An arginine on one strand of the target is the most distinctive residue of this site, meeting the antibody's light chain through a salt bridge, hydrogen bonds and packing. The target is a BolA family transcriptional regulator from unclassified Candidatus Omnitrophota, or possibly one domain of it, and the binder is an antibody Fv. All structures and binding outcomes here are computed predictions, untested by experiment.

Target sequence: MEPQEIERLVQETIRDAEVRVSDLTGTGDHFEIVVVSDSFRGKTLIEQHQLVQASVKSALDDGRIHAIQIRTATKEDKAKRQSADDGLRIVGE

Starting design: VH: QVQLVQSGAEVKKPGSSVKVSCKASGGSFRDNPTHWVRQAPGQGLEWMGGIILILGILDYNQRFKGRVTITADESTSTAYMELSSLRSEDTAVYYCARDEIDGTELRPFAYWGQGTLVTVSS VL: DIVMTQTPLSLSVTPGQPASISCRSSQSLLDWVGYTNLHWYLQKPGQSPQLLIYFASNRASGVPDRFSGSGSGTDFTLKISRVEAEDVGVYYCMQNFRPPYTFGQGTKLEIK

Here is the predicted structure of the unmutated complex.
Amino acid sequence: MEPQEIERLVQETIRDAEVRVSDLTGTGDHFEIVVVSDSFRGKTLIEQHQLVQASVKSALDDGRIHAIQIRTATKEDKAKRQSADDGLRIVGE
Amino acid sequence: QVQLVQSGAEVKKPGSSVKVSCKASGGSFRDNPTHWVRQAPGQGLEWMGGIILILGILDYNQRFKGRVTITADESTSTAYMELSSLRSEDTAVYYCARDEIDGTELRPFAYWGQGTLVTVSS
Amino acid sequence: DIVMTQTPLSLSVTPGQPASISCRSSQSLLDWVGYTNLHWYLQKPGQSPQLLIYFASNRASGVPDRFSGSGSGTDFTLKISRVEAEDVGVYYCMQNFRPPYTFGQGTKLEIK
């Protein structure tokens, strides 16, 4: 299965998703799926992962995907981490 | 308060199997990942695999090549690790560890069982 | 597999003095959403490991503020500003960026 197909499946369910898919083994069936979306606001980490897993359920059920590793964030949380990382450097060190 | 209580020490013969239990109390057994980590005498830590019931995720370190089976019984809040075809080099302390998921925060291997010594000798 | 390399493997510190432990990964542990997937554990003599620092720089609950973690990419440091007798044990870095999850070899901290 191609990473672009996974991205499309995720975006069909999670419309505003920014998606990055990596083939973990080069075999086209073990993927990391990273999803950034405002629809995760107010949801626990488990709930966020369940949404992503549900969006690719058809590919899991028919065996096109054998294993997934899911990472999630809101767009706000990703922006804060990038901004905080810039601000966490010790000036003069 | 999360607690992980493991089954007692075992002495096993080469070629046999061992099944270590890890009973959890506190927190959600279903929602929080459980991992197995071993430590051979005088050596470091080696991840063996993990399970997350609510997501249906089961993952193994391929180094063990199907000798490890991880299961869980939700009704007793107990995870199990079975290691088959035991060899002397499998002598180690076997730990269960649990991630803590707290809202949007993940704290990996936040809680550990007391460890289970498995000795493999003829 | 991601190889985690700790230095030094052993150090002996006078109480009240600082200590610094380095961990290097064979590839970057920074994920696309901005987390650094590097964690620190302490195993005190005769005890199970305990979480000290998660995601490079966050202290776990109950960990004293004399412990701090820093670094990004492939190079990470755990610092103890003033070593206490209770800090003795073996310190491990661990990555959960890619399976199999891997630990450094450990750094044994002793009191002089």
């Amino acid at each position: 299965m191609e990473p672009q197909e996974i991205e499309r499946l995720v975006q069909e369910t999670i419309r505003d998703a920014e998606v990055r898919v990596s083939d973990l083994t080069g075999t086209g069936d073990h993927f990391e799926i990273v999803v950034v979306s405002d629809s995760f606001r107010g949801k626990t980490l488990i709930e966020q992962h369940q949404l992503v897993q549900a969006s690719v359920k058809s590919a899991l059920d028919d065996g096109r995907i054998h294993a997934i590793q899911i990472r999630t964030a809101t767009k706000e949380d990703k922006a804060k981490r990038q901004s905080a990382d810039d601000g966490l450097r010790i000036v003069g060190e | 308060q999360v607690q992980l209580v493991q089954s007692g020490a075992e002495v096993k013969k080469p070629g046999s199997s061992v099944k270590v239990s890890c009973k959890a109390s506190g927190g959600s057994f279903r929602d929080n990942p459980t991992h197995w980590v071993r430590q051979a005498p005088g050596q470091g830590l080696e991840w063996m695999g993990g399970i997350i019931l609510i997501l249906g995720i089961l993952d193994y370190n391929q180094r063990f090549k199907g000798r490890v089976t991880i299961t869980a019984d939700e009704s007793t809040s107990t995870a199990y690790m079975e290691l088959s075809s035991l060899r002397s080099e499998d002598t180690a302390v076997y730990y269960c560890a649990r991630d803590e998921i707290d809202g949007t925060e993940l704290r990996p291997f936040a809680y550990w069982g007391q460890g289970t010594l498995v000795t493999v000798s003829s | 597999d991601i190889v985690m390399t700790q230095t030094p493997l052993s150090l002996s510190v006078t109480p009240g003095q600082p200590a610094s432990i380095s961990c290097r990964s064979s590839q970057s542990l920074l994920d696309w959403v901005g987390y650094t997937n590097l964690h620190w554990y302490l195993q005190k003599p005769g005890q199970s490991p305990q979480l000290l620092i998660y995601f490079a720089s966050n202290r776990a609950s109950g960990v004293p503020d004399r412990f701090s973690g820093s670094g990004s990419g492939t190079d990470f440091t755990l610092k103890i500003s003033r070593v206490e007798a209770e800090d003795v044990g073996v310190y491990y870095c661990m990555q959960n960026f890619r399976p199999p999850y891997t630990f450094g070899q450990g750094t044994k901290l002793e009191i002089k």

H: and L: mark the binder's heavy and light chains, and unprefixed residues are the target's. Numbering runs sequentially along each chain and follows no antibody scheme. At the start, the light chain covers the strands around that arginine, Arg71, while the heavy chain rests on the helix carrying Leu45 and Ile46. Each design modifies the running best, initially the starting design.

## Design 1

H:I101A with L:F97G is strongly disfavored by the calculation. H:Ile101 packs against Leu45 and Ile46, and L:Phe97 against Arg71. The variant has no reliable bound structure, plausibly because both substitutions strip away nonpolar surface.

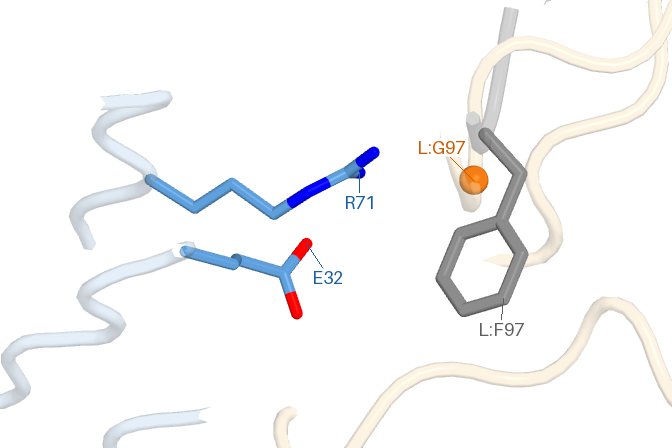
L:F97G near Glu32 and Arg71, with the old side chain gray, the new residue orange and the target blue. Only one of the repeated predictions is pictured each time, with dashes for its possible hydrogen bonds; some don't hold up in repeat predictions, and the text doesn't count them.

## Design 2

With H:G103A and L:P99A, predicted affinity decreases sharply. H:Gly103 makes a backbone-to-backbone hydrogen bond with Leu45, whereas L:Pro99 only grazes Gln69. No dependable complex emerges, but so close a backbone approach may leave little room even for a methyl group.

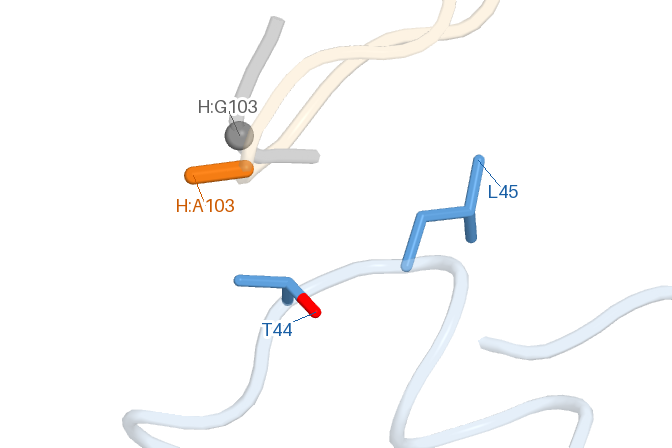
H:G103A beside Thr44 and Leu45.

## Design 3

H:G103I and H:T104F give a much poorer predicted binder. H:Thr104 lightly brushes Lys43, Leu45 and Gln48, next to the glycine's hydrogen bond. Two bulky side chains could push this loop off the helix, although their placement is uncertain.

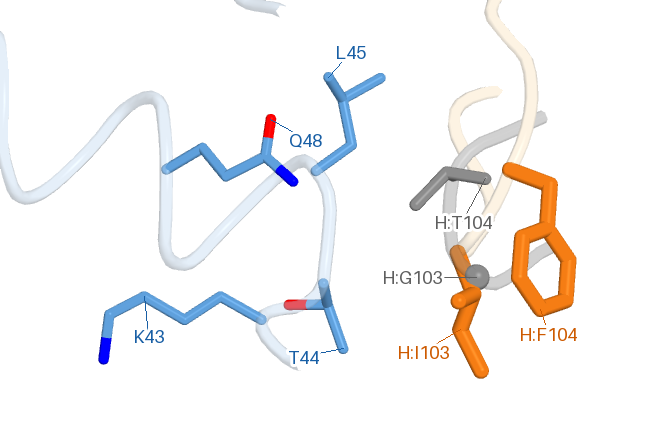
H:G103I and H:T104F with Lys43, Thr44, Leu45 and Gln48.

## Design 4

For L:D31N, L:R98E and L:Y101F, predicted affinity is far lower. In the running best, L:Asp31 forms a salt bridge with Arg71, L:Arg98 forms one with Glu32, and L:Tyr101 skims Gln69. The new contacts are unresolved, but neutralizing the first pair and making the second repulsive is a likely cost.

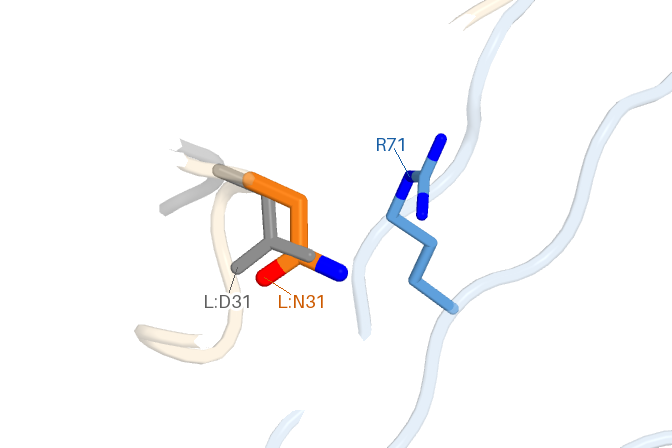
L:D31N beside Arg71, overlaid on the earlier design's pose.

## Design 5

The pair H:L55N and H:G103T is heavily disfavored by the calculation. H:Leu55 lies against His49 and Gln50, with a backbone hydrogen bond to Gln53. Polar asparagine may pack less well there, and threonine may crowd Leu45, though the variant cannot be placed with confidence.

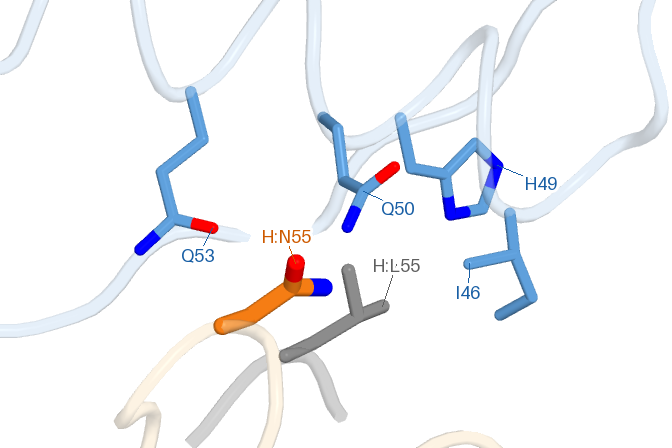
H:L55N among Ile46, His49, Gln50 and Gln53.

## Design 6

H:I54L with L:D31T makes a far poorer predicted binder. Leucine changes the branching of a side chain that rests on Ile46, and threonine removes the charge paired with Arg71. Without a trustworthy bound structure, either change could be responsible.

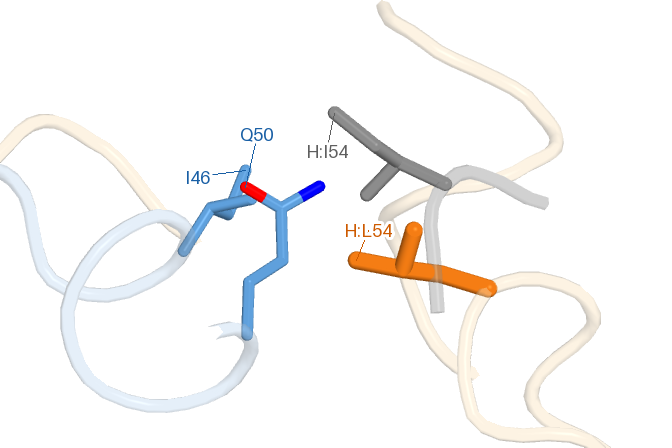
H:I54L near Ile46 and Gln50.

## Design 7

With L:D31R, L:V33S and L:F97W, predicted affinity decreases greatly. These put a positive charge where Arg71 has its acidic partner, replace the valine touching Ala73 with a small polar residue, and enlarge the ring beside Arg71. Repulsion is a reasonable suspect, but the new geometry is undetermined.

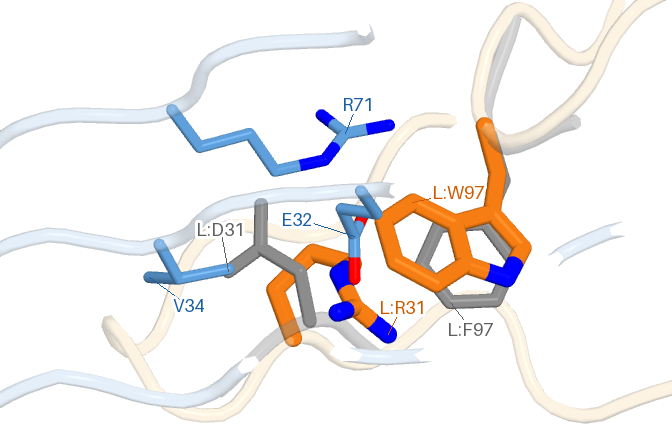
L:D31R and L:F97W overlaid on the earlier pose, with Glu32, Val34 and Arg71.

## Design 8

Combining H:G103T and L:F97L leaves predicted affinity much lower. Both original residues make backbone hydrogen bonds, H:Gly103 to Leu45 and L:Phe97 to Gln69 and Arg71. No clear binding mode remains, as with the other glycine replacements, so this says little about the leucine itself.

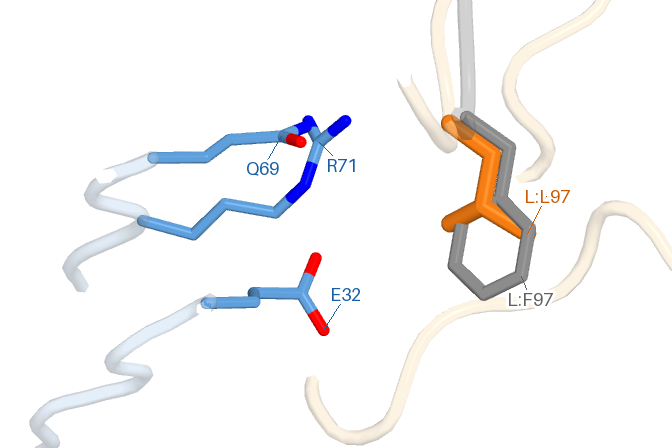
L:F97L with Glu32, Gln69 and Arg71.

## Design 9

H:D31Y with H:G103S is strongly disfavored by the calculation. H:Asp31 has only a glancing contact with Ile46, and the tyrosine's position is unsettled. Even serine may be too large for the glycine's place beside Leu45, although the tyrosine could also contribute.

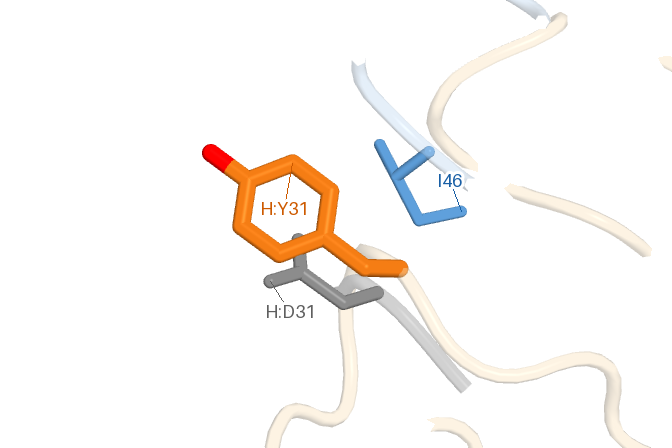
H:D31Y near Ile46, laid onto the earlier pose.

## Design 10

H:D31Y and L:N96Y yield a much poorer predicted binder. H:Asp31 scarcely reaches Ile46, and L:Asn96 scarcely reaches Gln69 and Arg71, so lost contacts do not explain the result. The large rings may not fit, but there is no reliable complex to check.

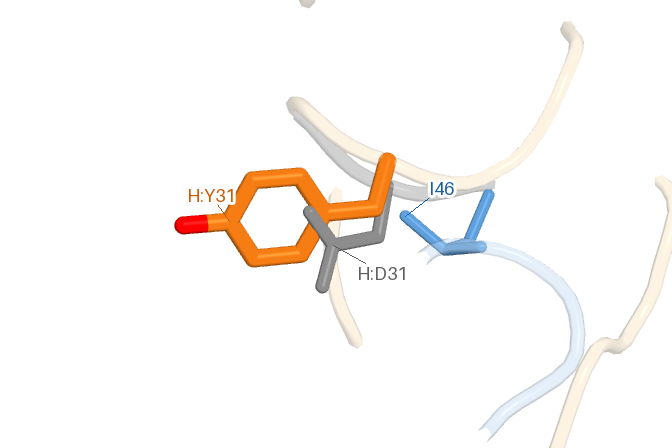
H:D31Y superimposed on the earlier pose, with Ile46.

## Design 11

With H:T104R, L:Y35F and L:N37G, predicted affinity is lower. Phenylalanine lacks the hydroxyl with which L:Tyr35 can hydrogen-bond to Arg81, and glycine cannot reproduce the bond from L:Asn37 to Arg71. H:Arg104 also adds positive charge near Lys43. Any of these may matter, and the bound arrangement is unclear.

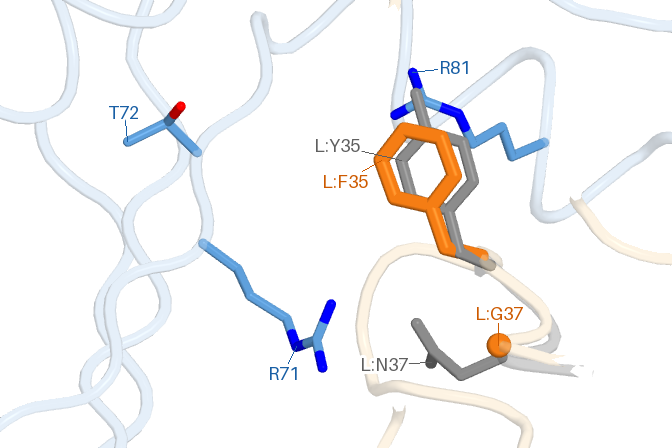
L:Y35F and L:N37G with Arg71, Thr72 and Arg81.

## Design 12

The combination H:D31S, L:Y35F and L:F97R is heavily disfavored by the calculation. The serine replaces a marginal contact with Ile46, the hydroxyl facing Arg81 is again removed, and a cation replaces the ring against Arg71. Charge repulsion may help explain why no convincing complex forms.

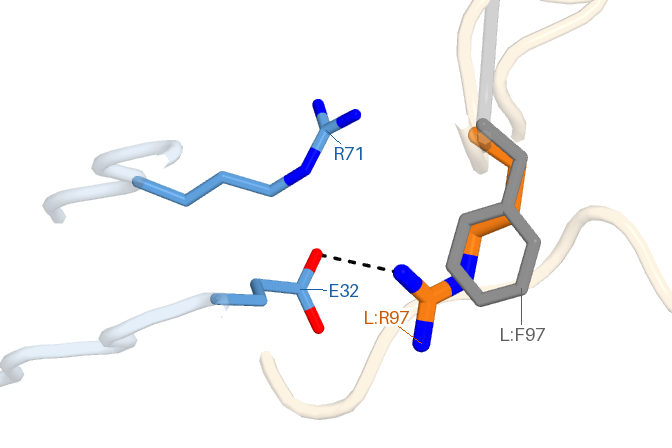
L:F97R near Glu32 and Arg71.

## Design 13

With H:D31E and L:N96T, predicted affinity increases. The longer H:Glu31 packs against Ile46, and L:Thr96 makes a backbone hydrogen bond to Arg71, where both predecessors hardly make contact. The binder shifts on the target, and L:Phe97 stops packing against Arg71. The gain may come from this reseating as a whole. Both substitutions are carried into the new running best.

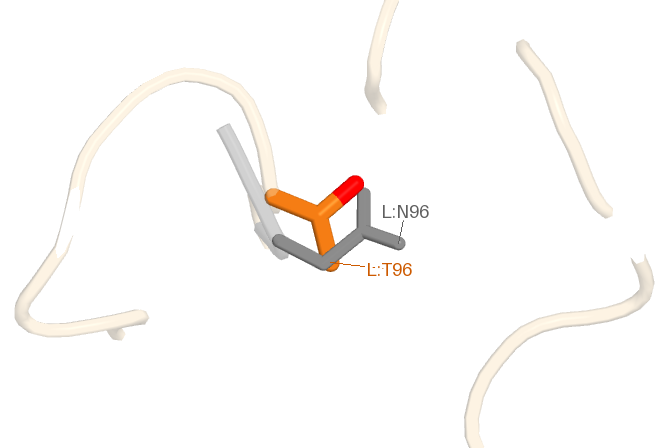
L:N96T, with no target residue near enough to be drawn.

## Design 14

L:V33I, L:L38V and L:F97L give a better predicted binder, which becomes the running best. Where L:Val33 packs only against Ala73, L:Ile33 also reaches Val34, Arg71, Thr72 and Lys78. L:Leu97 keeps the backbone hydrogen bond to Arg71, which needs no aromatic ring, and neither L:Leu38 nor L:Val38 steadily touches the target. Fuller packing by isoleucine is the most visible explanation, though it is not tested alone.

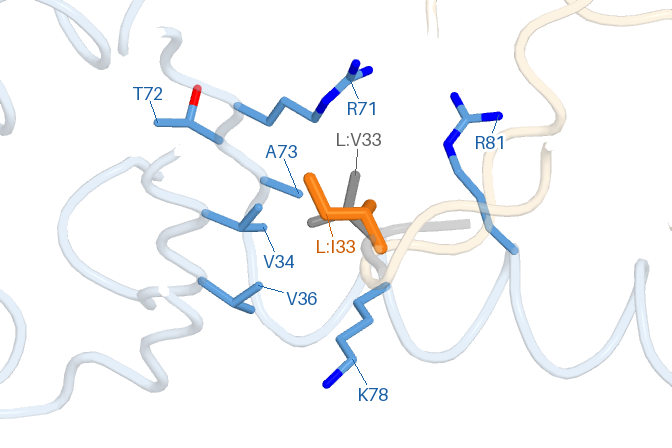
L:V33I among Val34, Val36, Arg71, Thr72, Ala73, Lys78 and Arg81.

## Design 15

H:N32Y and L:Y35D leave predicted affinity about the same. H:Tyr32 adds packing against Ile46, and L:Asp35 exchanges the tyrosine's hydrogen bond to Arg81 for a salt bridge. L:Ile33 trades Lys78 for Arg81, and L:Thr96 gains a backbone hydrogen bond to Gln69. The cost of taking water away from charged groups may offset these gains. Neither substitution is kept.

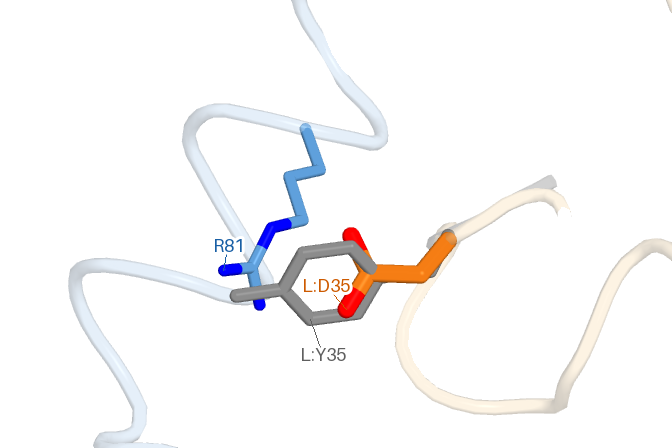
L:Y35D beside Arg81.

## Design 16

H:E31W with L:R98N is strongly disfavored by the calculation. Tryptophan extends beyond Ile46 to His49 and Gln50, while asparagine gives up the arginine's contacts, faint in this complex, with Ser22, Leu24 and Glu32. Meanwhile H:Ile54 loses Ile46, H:Leu55 loses Gln50, and L:Leu97 loses its bond to Arg71. The large ring may be displacing its neighbors from the helix. The running best stands.

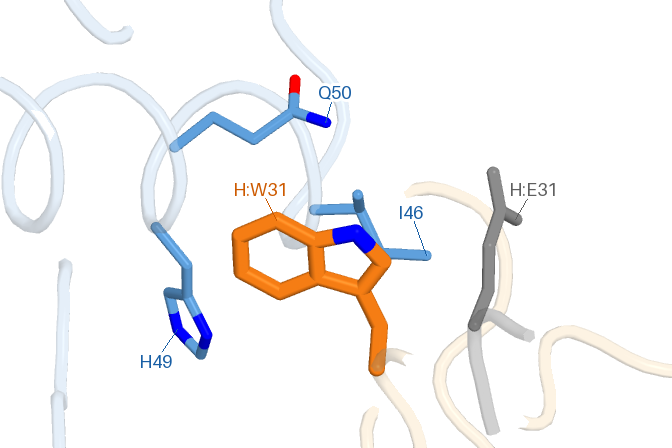
H:E31W with Ile46, His49 and Gln50.

## Design 17

For H:I52F with H:D102L, predicted affinity is higher, and both join the running best. H:Phe52 reaches Ile46, which the isoleucine does not steadily touch. Neither H:Asp102 nor H:Leu102 has a lasting target contact. Elsewhere, L:Ile33 loses Lys78 and L:Arg98 comes close to the like-charged Arg71. Better burial of Ile46 may account for the gain, though an indirect effect of H:D102L is also possible.

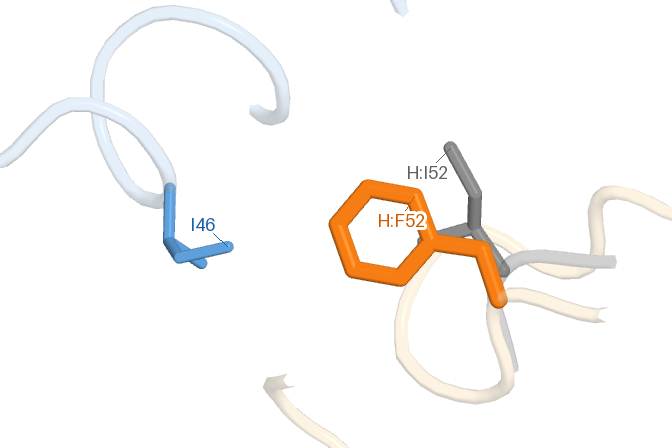
H:I52F beside Ile46.

## Design 18

With H:D59L and H:I101V, predicted affinity is essentially unchanged. H:Val101 still packs against Leu45 and Ile46, and H:Leu59 brushes Ala67 and Ile68 from a position previously out of contact. H:Glu31 picks up packing against Ile46, and L:Tyr101 and the L:Leu97 backbone gain hydrogen bonds to Gln69. L:Arg98 loses both its Glu32 salt bridge and its closeness to Arg71. The changes appear to cancel, and neither substitution is kept.

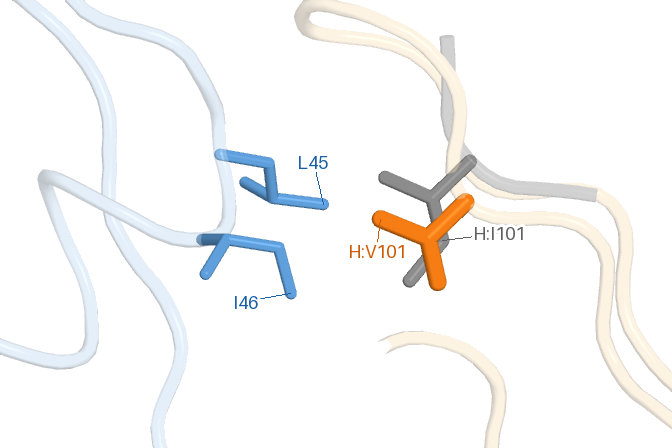
H:I101V against Leu45 and Ile46.

## The overall best

Design 17 is the overall best, carrying H:D31E, H:I52F, H:D102L, L:V33I, L:L38V, L:N96T and L:F97L. It is a far better predicted binder than the starting design, although confidence in its modelled interface is only moderate.

Final sequence: VH: QVQLVQSGAEVKKPGSSVKVSCKASGGSFRENPTHWVRQAPGQGLEWMGGIFLILGILDYNQRFKGRVTITADESTSTAYMELSSLRSEDTAVYYCARDEILGTELRPFAYWGQGTLVTVSS VL: DIVMTQTPLSLSVTPGQPASISCRSSQSLLDWIGYTNVHWYLQKPGQSPQLLIYFASNRASGVPDRFSGSGSGTDFTLKISRVEAEDVGVYYCMQTLRPPYTFGQGTKLEIK

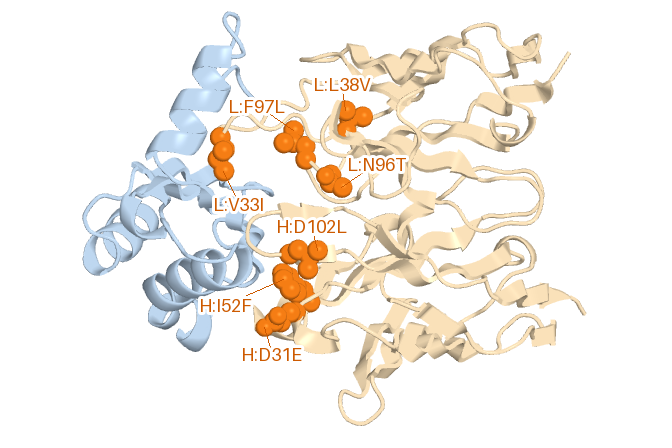
The whole final complex, with the target pale blue, the binder pale orange and side chains that differ from the start as orange spheres.

## What this target wants

Because substitutions always come in groups here, preferences at single positions are inferences. On the helix, the predictions favor nonpolar cover: H:Phe52 and H:Ile54 on Ile46, H:Leu55 along His49, Gln50 and Gln53, and H:Ile101, or a valine in its place, over Leu45 and Ile46. They also favor keeping H:Gly103, whose backbone bonds to that of Leu45.

Around Arg71, they favor the negative charge of L:Asp31, the polar side chain of L:Asn37, and backbone hydrogen bonds from L:Thr96 and L:Leu97. Nearby, aromatic L:Trp32 and branched L:Ile33 cover the strands around Val34, and L:Arg98 pairs with Glu32. Arg81 appears to accept either L:Tyr35 or an aspartate.

The predictions argue against giving H:Gly103 a side chain, removing the charge of L:Asp31, adding positive charge beside Arg71, or placing a large aromatic residue at H:31. Added contacts do not always help, and the calculation tends to favor modest extensions that leave the existing helix packing intact.